# Mutations in a nanobody designed against uroporphyrinogen III synthase HEM4

The target was uroporphyrinogen III synthase HEM4 from Alphaproteobacteria.

Target sequence: MNRKGLSLLMTRPLSAAQRFVDLLPSEMCRELPIIYSPLMEIAPLQGLIDLGGIDAVIFTSGEGVRVASAAQPLRLRAYCVGERTASAACEAGWSAQFVGDTADTLVEALLASRPSGKLLHLHGEYTRGAVAERLSEGGVSCSGQAIYRQALCPLSAEAEAALTAQIPLIVPLFSPRTAAHFDSLCPEKAHLSLIAMSDAVAEAMPRLQSRVRHVSKFPTAEAMAELVCDVAAALLRVETKPPED

Starting nanobody, numbered sequentially along the chain: QVKLEESGGGSVQTGGSLRLTCAASGRTYSINTMGWFRQAPGKEREFVSGIDGINDSTGYADSVKGRFTISRDNAKNTVDLQMNSLKPEDTAIYYCAASRPPYLSKSEEKYEYWGQGTQVTVSS

Folding the sequences together gives this model.
Amino acid sequence: MNRKGLSLLMTRPLSAAQRFVDLLPSEMCRELPIIYSPLMEIAPLQGLIDLGGIDAVIFTSGEGVRVASAAQPLRLRAYCVGERTASAACEAGWSAQFVGDTADTLVEALLASRPSGKLLHLHGEYTRGAVAERLSEGGVSCSGQAIYRQALCPLSAEAEAALTAQIPLIVPLFSPRTAAHFDSLCPEKAHLSLIAMSDAVAEAMPRLQSRVRHVSKFPTAEAMAELVCDVAAALLRVETKPPED
Amino acid sequence: QVKLEESGGGSVQTGGSLRLTCAASGRTYSINTMGWFRQAPGKEREFVSGIDGINDSTGYADSVKGRFTISRDNAKNTVDLQMNSLKPEDTAIYYCAASRPPYLSKSEEKYEYWGQGTQVTVSS
Repeated sequence: MNRKGLSLLMTRPLSAAQRFVDLLPSEMCRELPIIYSPLMEIAPLQGLIDLGGIDAVIFTSGEGVRVASAAQPLRLRAYCVGERTASAACEAGWSAQFVGDTADTLVEALLASRPSGKLLHLHGEYTRGAVAERLSEGGVSCSGQAIYRQALCPLSAEAEAALTAQIPLIVPLFSPRTAAHFDSLCPEKAHLSLIAMSDAVAEAMPRLQSRVRHVSKFPTAEAMAELVCDVAAALLRVETKPPED
Repeated sequence: QVKLEESGGGSVQTGGSLRLTCAASGRTYSINTMGWFRQAPGKEREFVSGIDGINDSTGYADSVKGRFTISRDNAKNTVDLQMNSLKPEDTAIYYCAASRPPYLSKSEEKYEYWGQGTQVTVSS
């Protein structure tokens, strides 16, 4: 427990928030209470995931892997964006391959290598990059299917109370969509130290943007964890100077 | 991170056959293209055969086409090189190589991971 009453407010889906907290030093976790308020949850869509006639799938997020793996037993070759997505697919039994760090690099790689057969991009209800369209236009047969949605959630009761009571909160924000939702929910007088993963995240908060203390130089969880630690240390620092004579 | 181990080398007479195996371990989802290079005494290391990580298409050096066959087993994370109709000029140390990009390349600088090599000796 710290003397400043400072807490960390985590707004990522619970599992992702816990993974992020695991990057923080154990000493900090003991000193810094953590309030979890997931502002999005992953809800599977009800459509049948039929992989008959599909030669490989594309995953652009770990959420797609988890939903597809839970919904049906087939495990095909899976081209993945990001190493975490590839690792998750491998652990779930897919023949996973890390193909690029972004949807753009995955599309470029698949257009260059031109796999045969029919591909299926299994993605969230809202998706960017037009992966299936771009591949098909380039001659690589691919369709897309939304298999989950990212449902916006209200603040948890604990988070709402903390914001209303103006408890000093460090609030790391990782995506523009979550940041925009937080911006719409946050009381005007909340006592915040905002950390944005990128300029795009900061810009998604028209009400709160001028209050962003830090924008991460690198869009990685490790860089965000370092910033959280730096901000927490600065805010928790007890002034230590020699007694005045 | 990724480890490549070759096996199956040895000595054989002209016209004989050998099967090399390369087993990948570690973070195998991080590699896409796998292949074989070889280095004969006093010569530069040269491309022998490769298999594209995306479409499984194969490439061969002209000197081995029709005699060597590369195959991949994704379940075992292995790549095999079946070498038939061996000639004395095939004598070399054979190296397994792998790359993160999915592109098949004949250029050794495109391959990030390398095995220790296995000796193949073809006697008259």

All structures and binding effects described here were computed, and none was measured.

## CDR1 and the other binding loops

The first mutant combined S30L in CDR1 with P102V in CDR3. The starting nanobody had no reliable pose, so neither original residue had assignable contacts. The mutant was predicted to be a better binder and became the template, the design on which further mutants were built. L30 rested against target E83, while V102 grazed target A109 and S113. Added nonpolar surface may have helped seat the loops, although the two contributions could not be separated.

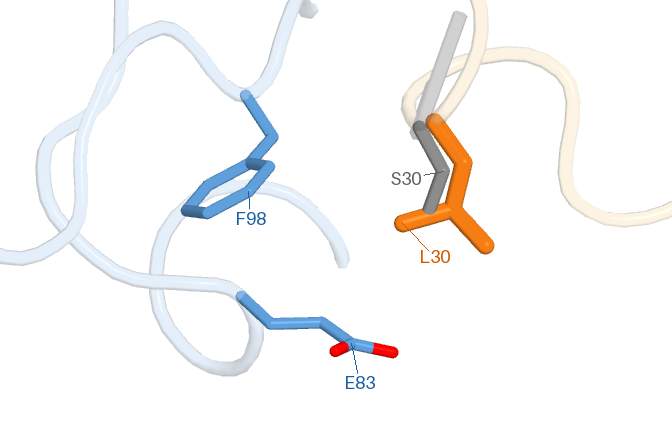
S30L near target E83 and F98, with the old side chain in gray, the new one in orange and target residues in blue. Each close-up shows one of several predicted models, with close polar atoms joined by dashes; some don't hold up in repeat predictions, and the text doesn't count them.

N55P replaced a CDR2 asparagine that lay against target S113 and hydrogen-bonded to its backbone. The model indicated that binding would be severely compromised, and no dependable pose remained. Proline cannot donate a hydrogen bond and restricts the backbone, either of which could have unsettled the loop.

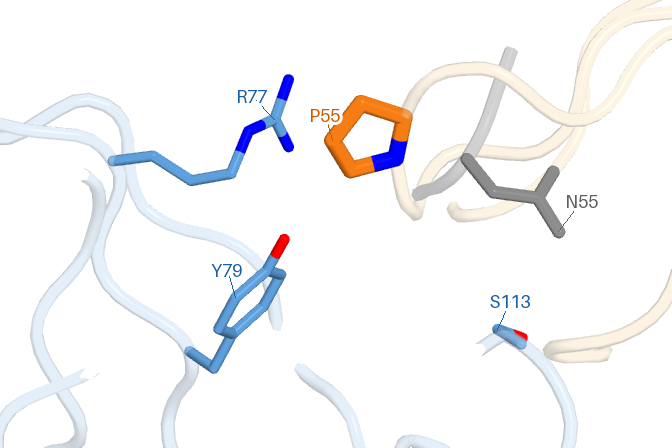
N55P with target R77, Y79 and S113.

L30D/N32V altered the leucine beside target E83 and an asparagine that hydrogen-bonded to target Q97 and the backbone of F98. The pair produced weaker predicted binding, with an uncertain pose. Aspartate may have been repelled by E83, and valine lacks the amide that made the asparagine's bonds.

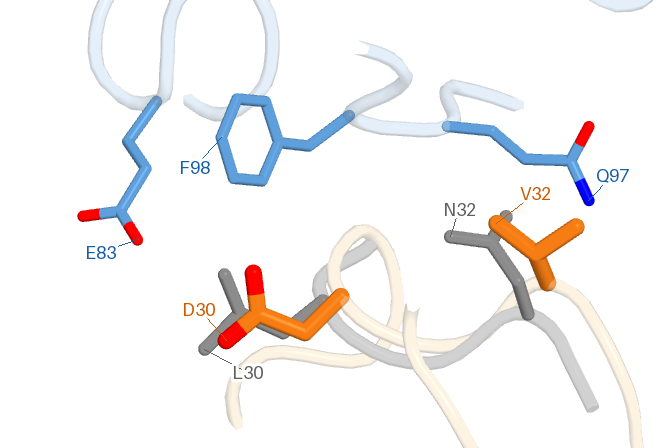
L30D/N32V with target E83, Q97 and F98.

Y29N/L30N/N55L changed the E83 and S113 contacts together with binder Y29. This tyrosine lay across target A86, S87, C90 and A96 and formed a backbone-to-backbone hydrogen bond with F98. The mutations yielded a much looser predicted binder that could not be placed reliably. Small amides probably covered the target poorly in CDR1, while leucine could not supply the side-chain hydrogen bond of N55.

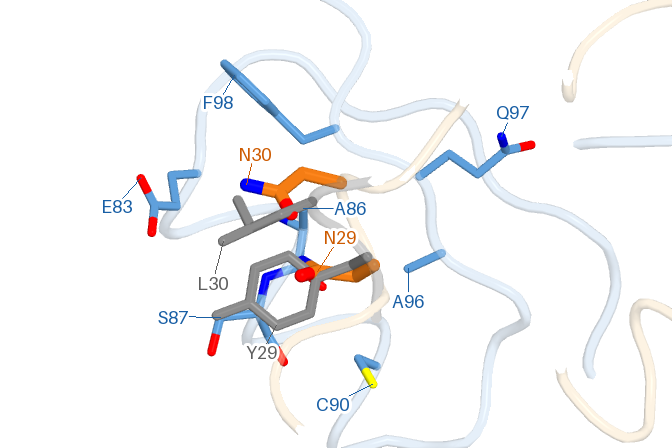
Y29N/L30N overlaid on the template's pose, with target E83, A86, S87, C90, A96 and F98.

In L30I/D52S/R100I, the original residues touched target E83, S113 (only lightly) and F98, respectively. Swapping in all three left a weaker predicted binder with no settled position. The β-branched isoleucines may have fitted less well than leucine and arginine, but no single cause could be identified.

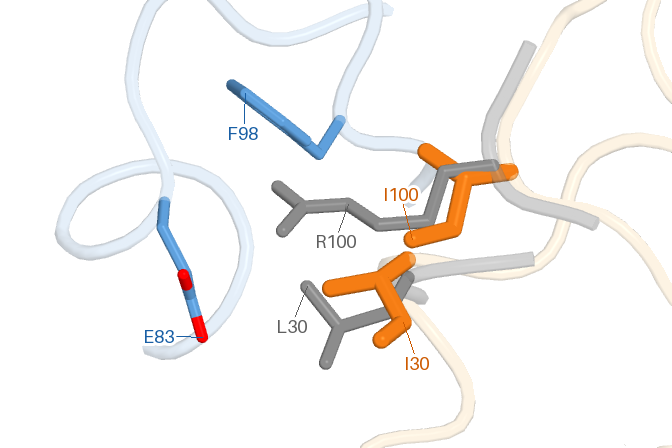
L30I and R100I with target E83 and F98.

## CDR2 between the target's sheet and helix

G53R/I54T/R100L changed R100, next to target F98, and two adjacent CDR2 residues. The backbone of G53 hydrogen-bonded to target Q97. I54 bonded through its backbone to target R77 and nestled among Y79, L110, S113 and P115. Computed binding was much weaker, and the pose became unreliable. Threonine probably filled this largely nonpolar site poorly, and the new arginine may have been unwelcome near R77.

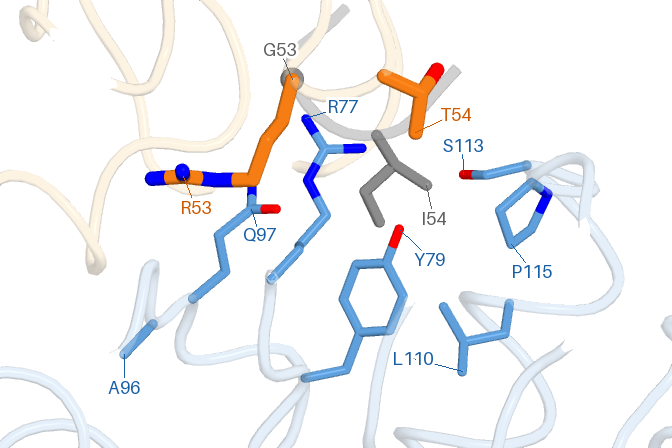
G53R/I54T overlaid on the template's pose, with target R77, Y79, Q97, L110, S113 and P115.

I54Y changed only the isoleucine in that site. This mutant was predicted to be a far worse binder than the template and had no credible pose. The long, rigid phenol probably did not fit a space suited to a compact aliphatic group.

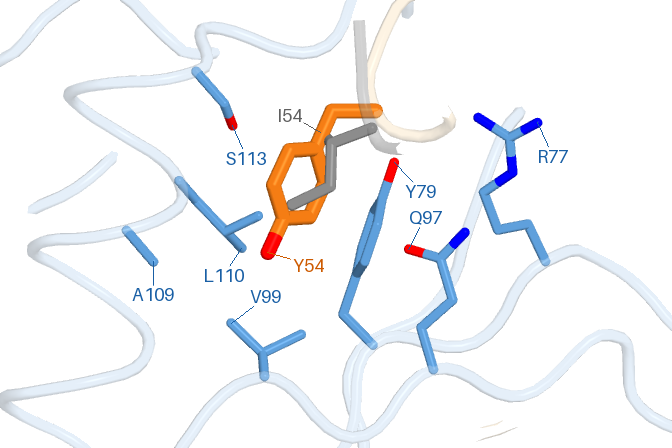
I54Y with target residues including R77, Y79, L110 and S113.

G53S added a small polar side chain where the glycine backbone had bonded to target Q97. Binding was predicted to be compromised, although a pose was retained. S53 hydrogen-bonded to Q97 and, through its backbone, to R77. Binder Y29 also gained a hydrogen bond to target S87, and V102 settled against A109. These added contacts did not explain the decline.

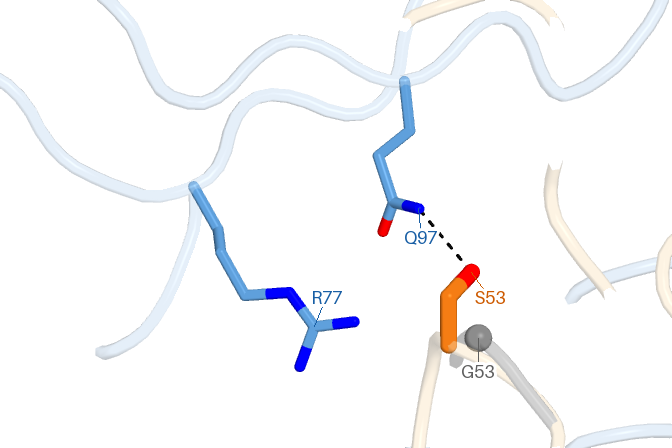
G53S with target R77 and Q97.

Y29N/L30Y/I54M replaced the tyrosine spanning target A86 to A96, the leucine at E83 and the isoleucine between Y79 and L110. The combination produced much weaker modelled binding and no well-defined complex. Moving the aromatic ring along by one position apparently did not make up for losing Y29, and flexible methionine may have matched the I54 site poorly.

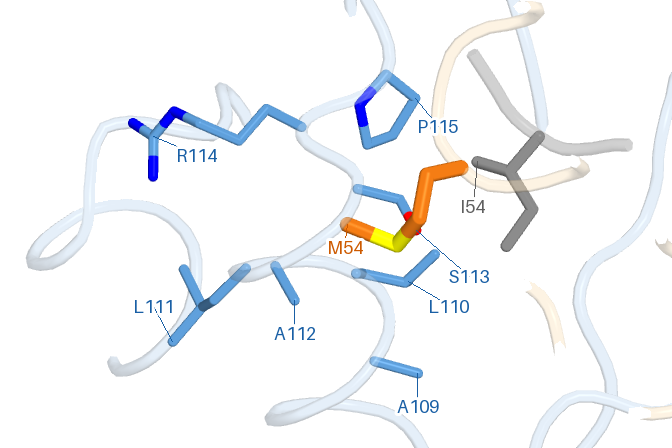
I54M overlaid on the template's pose, with target residues including L110, S113 and P115.

## Around target Q97 and F98

Y29Q/R100L altered two residues that met target F98, the tyrosine through its backbone and the arginine through close packing. Together they yielded a far looser predicted binder of uncertain orientation. Glutamine could in principle keep the backbone bond, so loss of the ring against the target helix was a plausible cause, though R100L may have contributed.

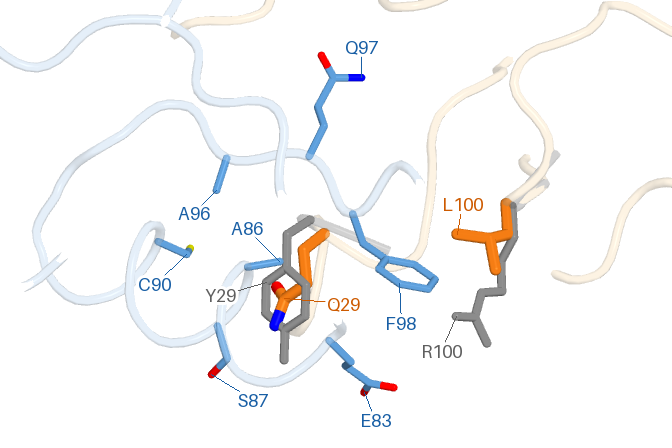
Y29Q/R100L overlaid on the template's pose, with target residues including A86, S87, C90, A96 and F98.

D52H/G53Y/N55T changed the light contact of D52 with target S113, the glycine bonded to Q97 and the asparagine bonded to the S113 backbone. These substitutions left a weaker predicted binder, and its contacts could not be assigned. Threonine may have been too short to reproduce the asparagine's bond, but the effects of the two new rings were unresolved.

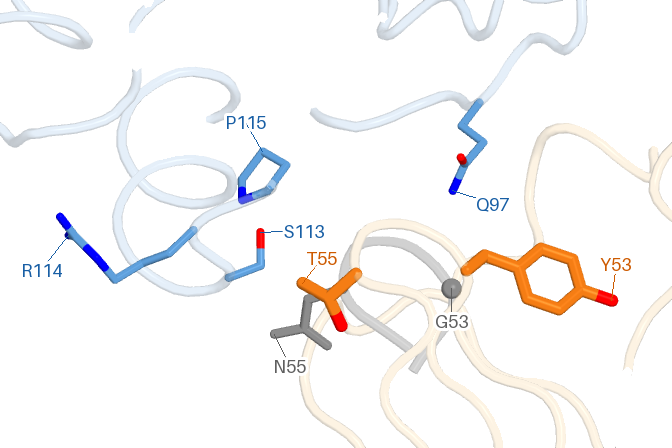
G53Y and N55T with target Q97, S113, R114 and P115.

Y29R/G53A/R100G replaced the tyrosine lying on the target helix, the glycine at Q97 and the arginine at F98. The calculation gave much weaker binding and no trustworthy pose. A flexible, charged arginine was probably a poor substitute for a ring on the small, uncharged residues around A86 and C90.

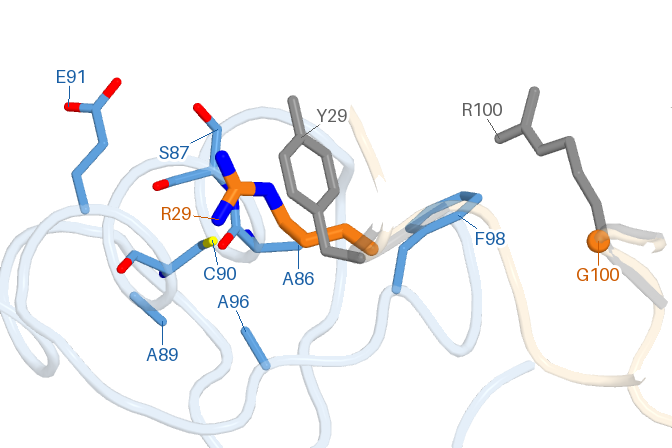
Y29R and R100G overlaid on the template's pose, with target residues including A86, S87, C90, A96 and F98.

## CDR3 and the neighbouring loops

G53F/P101G/K106R combined a change at the glycine bonded to target Q97 with two at CDR3 residues that had no persistent target contact. The mutant was predicted to be a far better binder and became the template. The backbone of F53 now bonded to target R77, while G101 and R106 still made no lasting contact. Binder Y29 gained packing with E83, I54 a backbone hydrogen bond to Y79, and V102 firmer contact with A109. The loops may have reseated, but no one mutation could be credited. The R77 bond alone seemed insufficient, since G53S had also formed it.

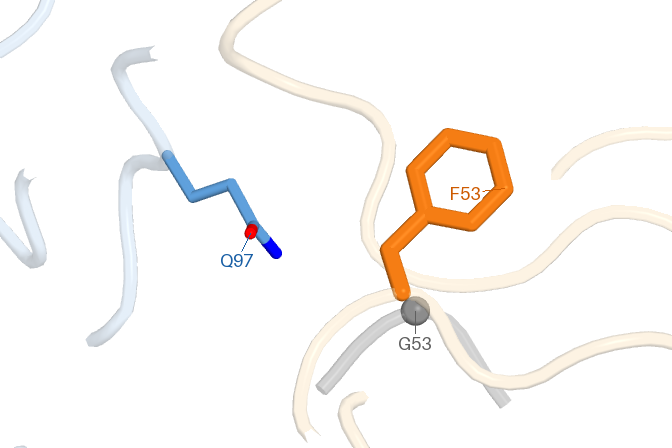
G53F with target Q97.

Y103L replaced a CDR3 tyrosine that leaned on target A112. Binding was predicted to improve, and the mutation was carried into the template. L103 contacted both A112 and S113, and binder V102 also closed against S113. N55 lost its packing with S113 but kept its hydrogen bond. The smaller aliphatic side chain probably let CDR3 sit more snugly on this helix.

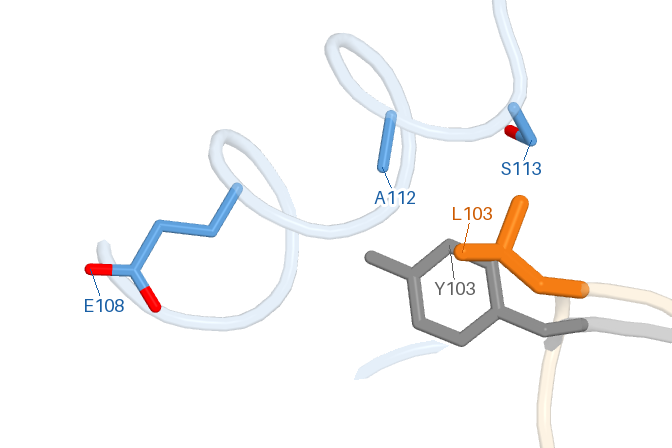
Y103L with target E108, A112 and S113.

Y29E/N32K/L103R placed charges at the tyrosine covering target E83, A86, S87, C90 and A96, the asparagine bonded to Q97 and F98, and the leucine on A112 and S113. The result was much weaker predicted binding, without a convincing pose. Burying charges on these mostly neutral surfaces was probably costly, and E29 may also have been repelled by E83.

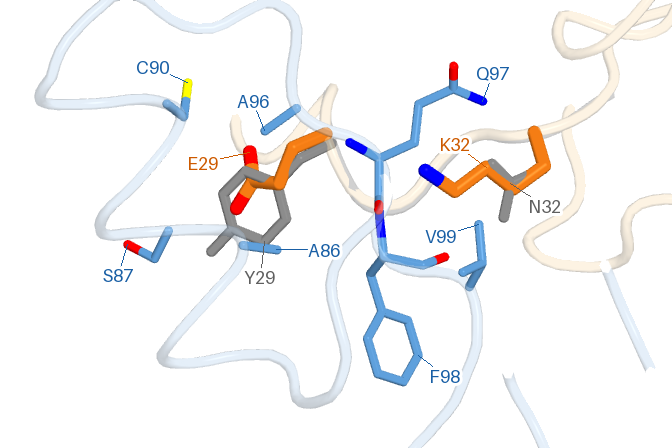
Y29E/N32K overlaid on the template's pose, with target residues including A86, S87, C90, Q97 and F98.

L30F/F53W/R100K involved L30, which now touched target E83 and F98, F53 with its backbone bond to R77, and R100, which by now only brushed E83 and F98. The mutant was predicted to be about equivalent to the template and was not adopted. F30 and W53 preserved their predecessors' contacts, K100 made no stable contact, and Y29 gained a hydrogen bond to E83. Positions 30 and 53 thus appeared to tolerate larger aromatic groups, at least in this combination.

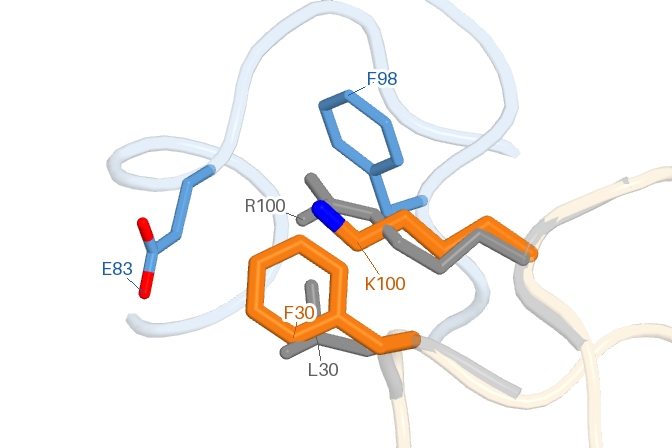
L30F and R100K with target E83 and F98.

## The interface as a whole

The best design carried S30L/G53F/P101G/P102V/Y103L/K106R. It was predicted to bind far better than the starting nanobody, with moderate confidence in the modelled interface.

Final sequence: QVKLEESGGGSVQTGGSLRLTCAASGRTYLINTMGWFRQAPGKEREFVSGIDFINDSTGYADSVKGRFTISRDNAKNTVDLQMNSLKPEDTAIYYCAASRGVLLSRSEEKYEYWGQGTQVTVSS

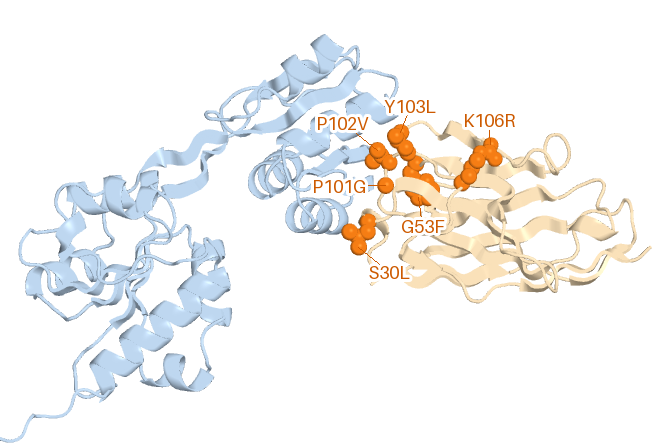
The final complex, with the target in pale blue, the binder in pale orange and side chains that differ from the start as orange spheres.

In CDR1, the predictions favored tyrosine at 29 across the target's E83–C90 helix, leucine or possibly phenylalanine at 30 against E83 and F98, and asparagine at 32 bonding to Q97 and the F98 backbone. Every mutant lacking Y29 fared far worse in the models, although each carried other changes. Binder R27 formed a salt bridge with target E83, while framework R72 lay near the like-charged target R77; neither position was varied.

In CDR2, the predictions favored compact, nonpolar isoleucine at 54 among target Y79, L110, S113 and P115, and asparagine at 55 for the S113 backbone. Phenylalanine or tryptophan suited position 53 in designs that also carried G101 and R106. In CDR3, they favored modest aliphatic side chains, V102 and L103, against target V99, A109, A112 and S113.

The clearest changes to avoid were tyrosine at 54, proline at 55 and serine at 53, each of which weakened predicted binding on its own. Combined mutants also argued against replacing Y29 with a polar or charged residue, placing a small polar or acidic group at 30, and introducing charge at 32 or 103.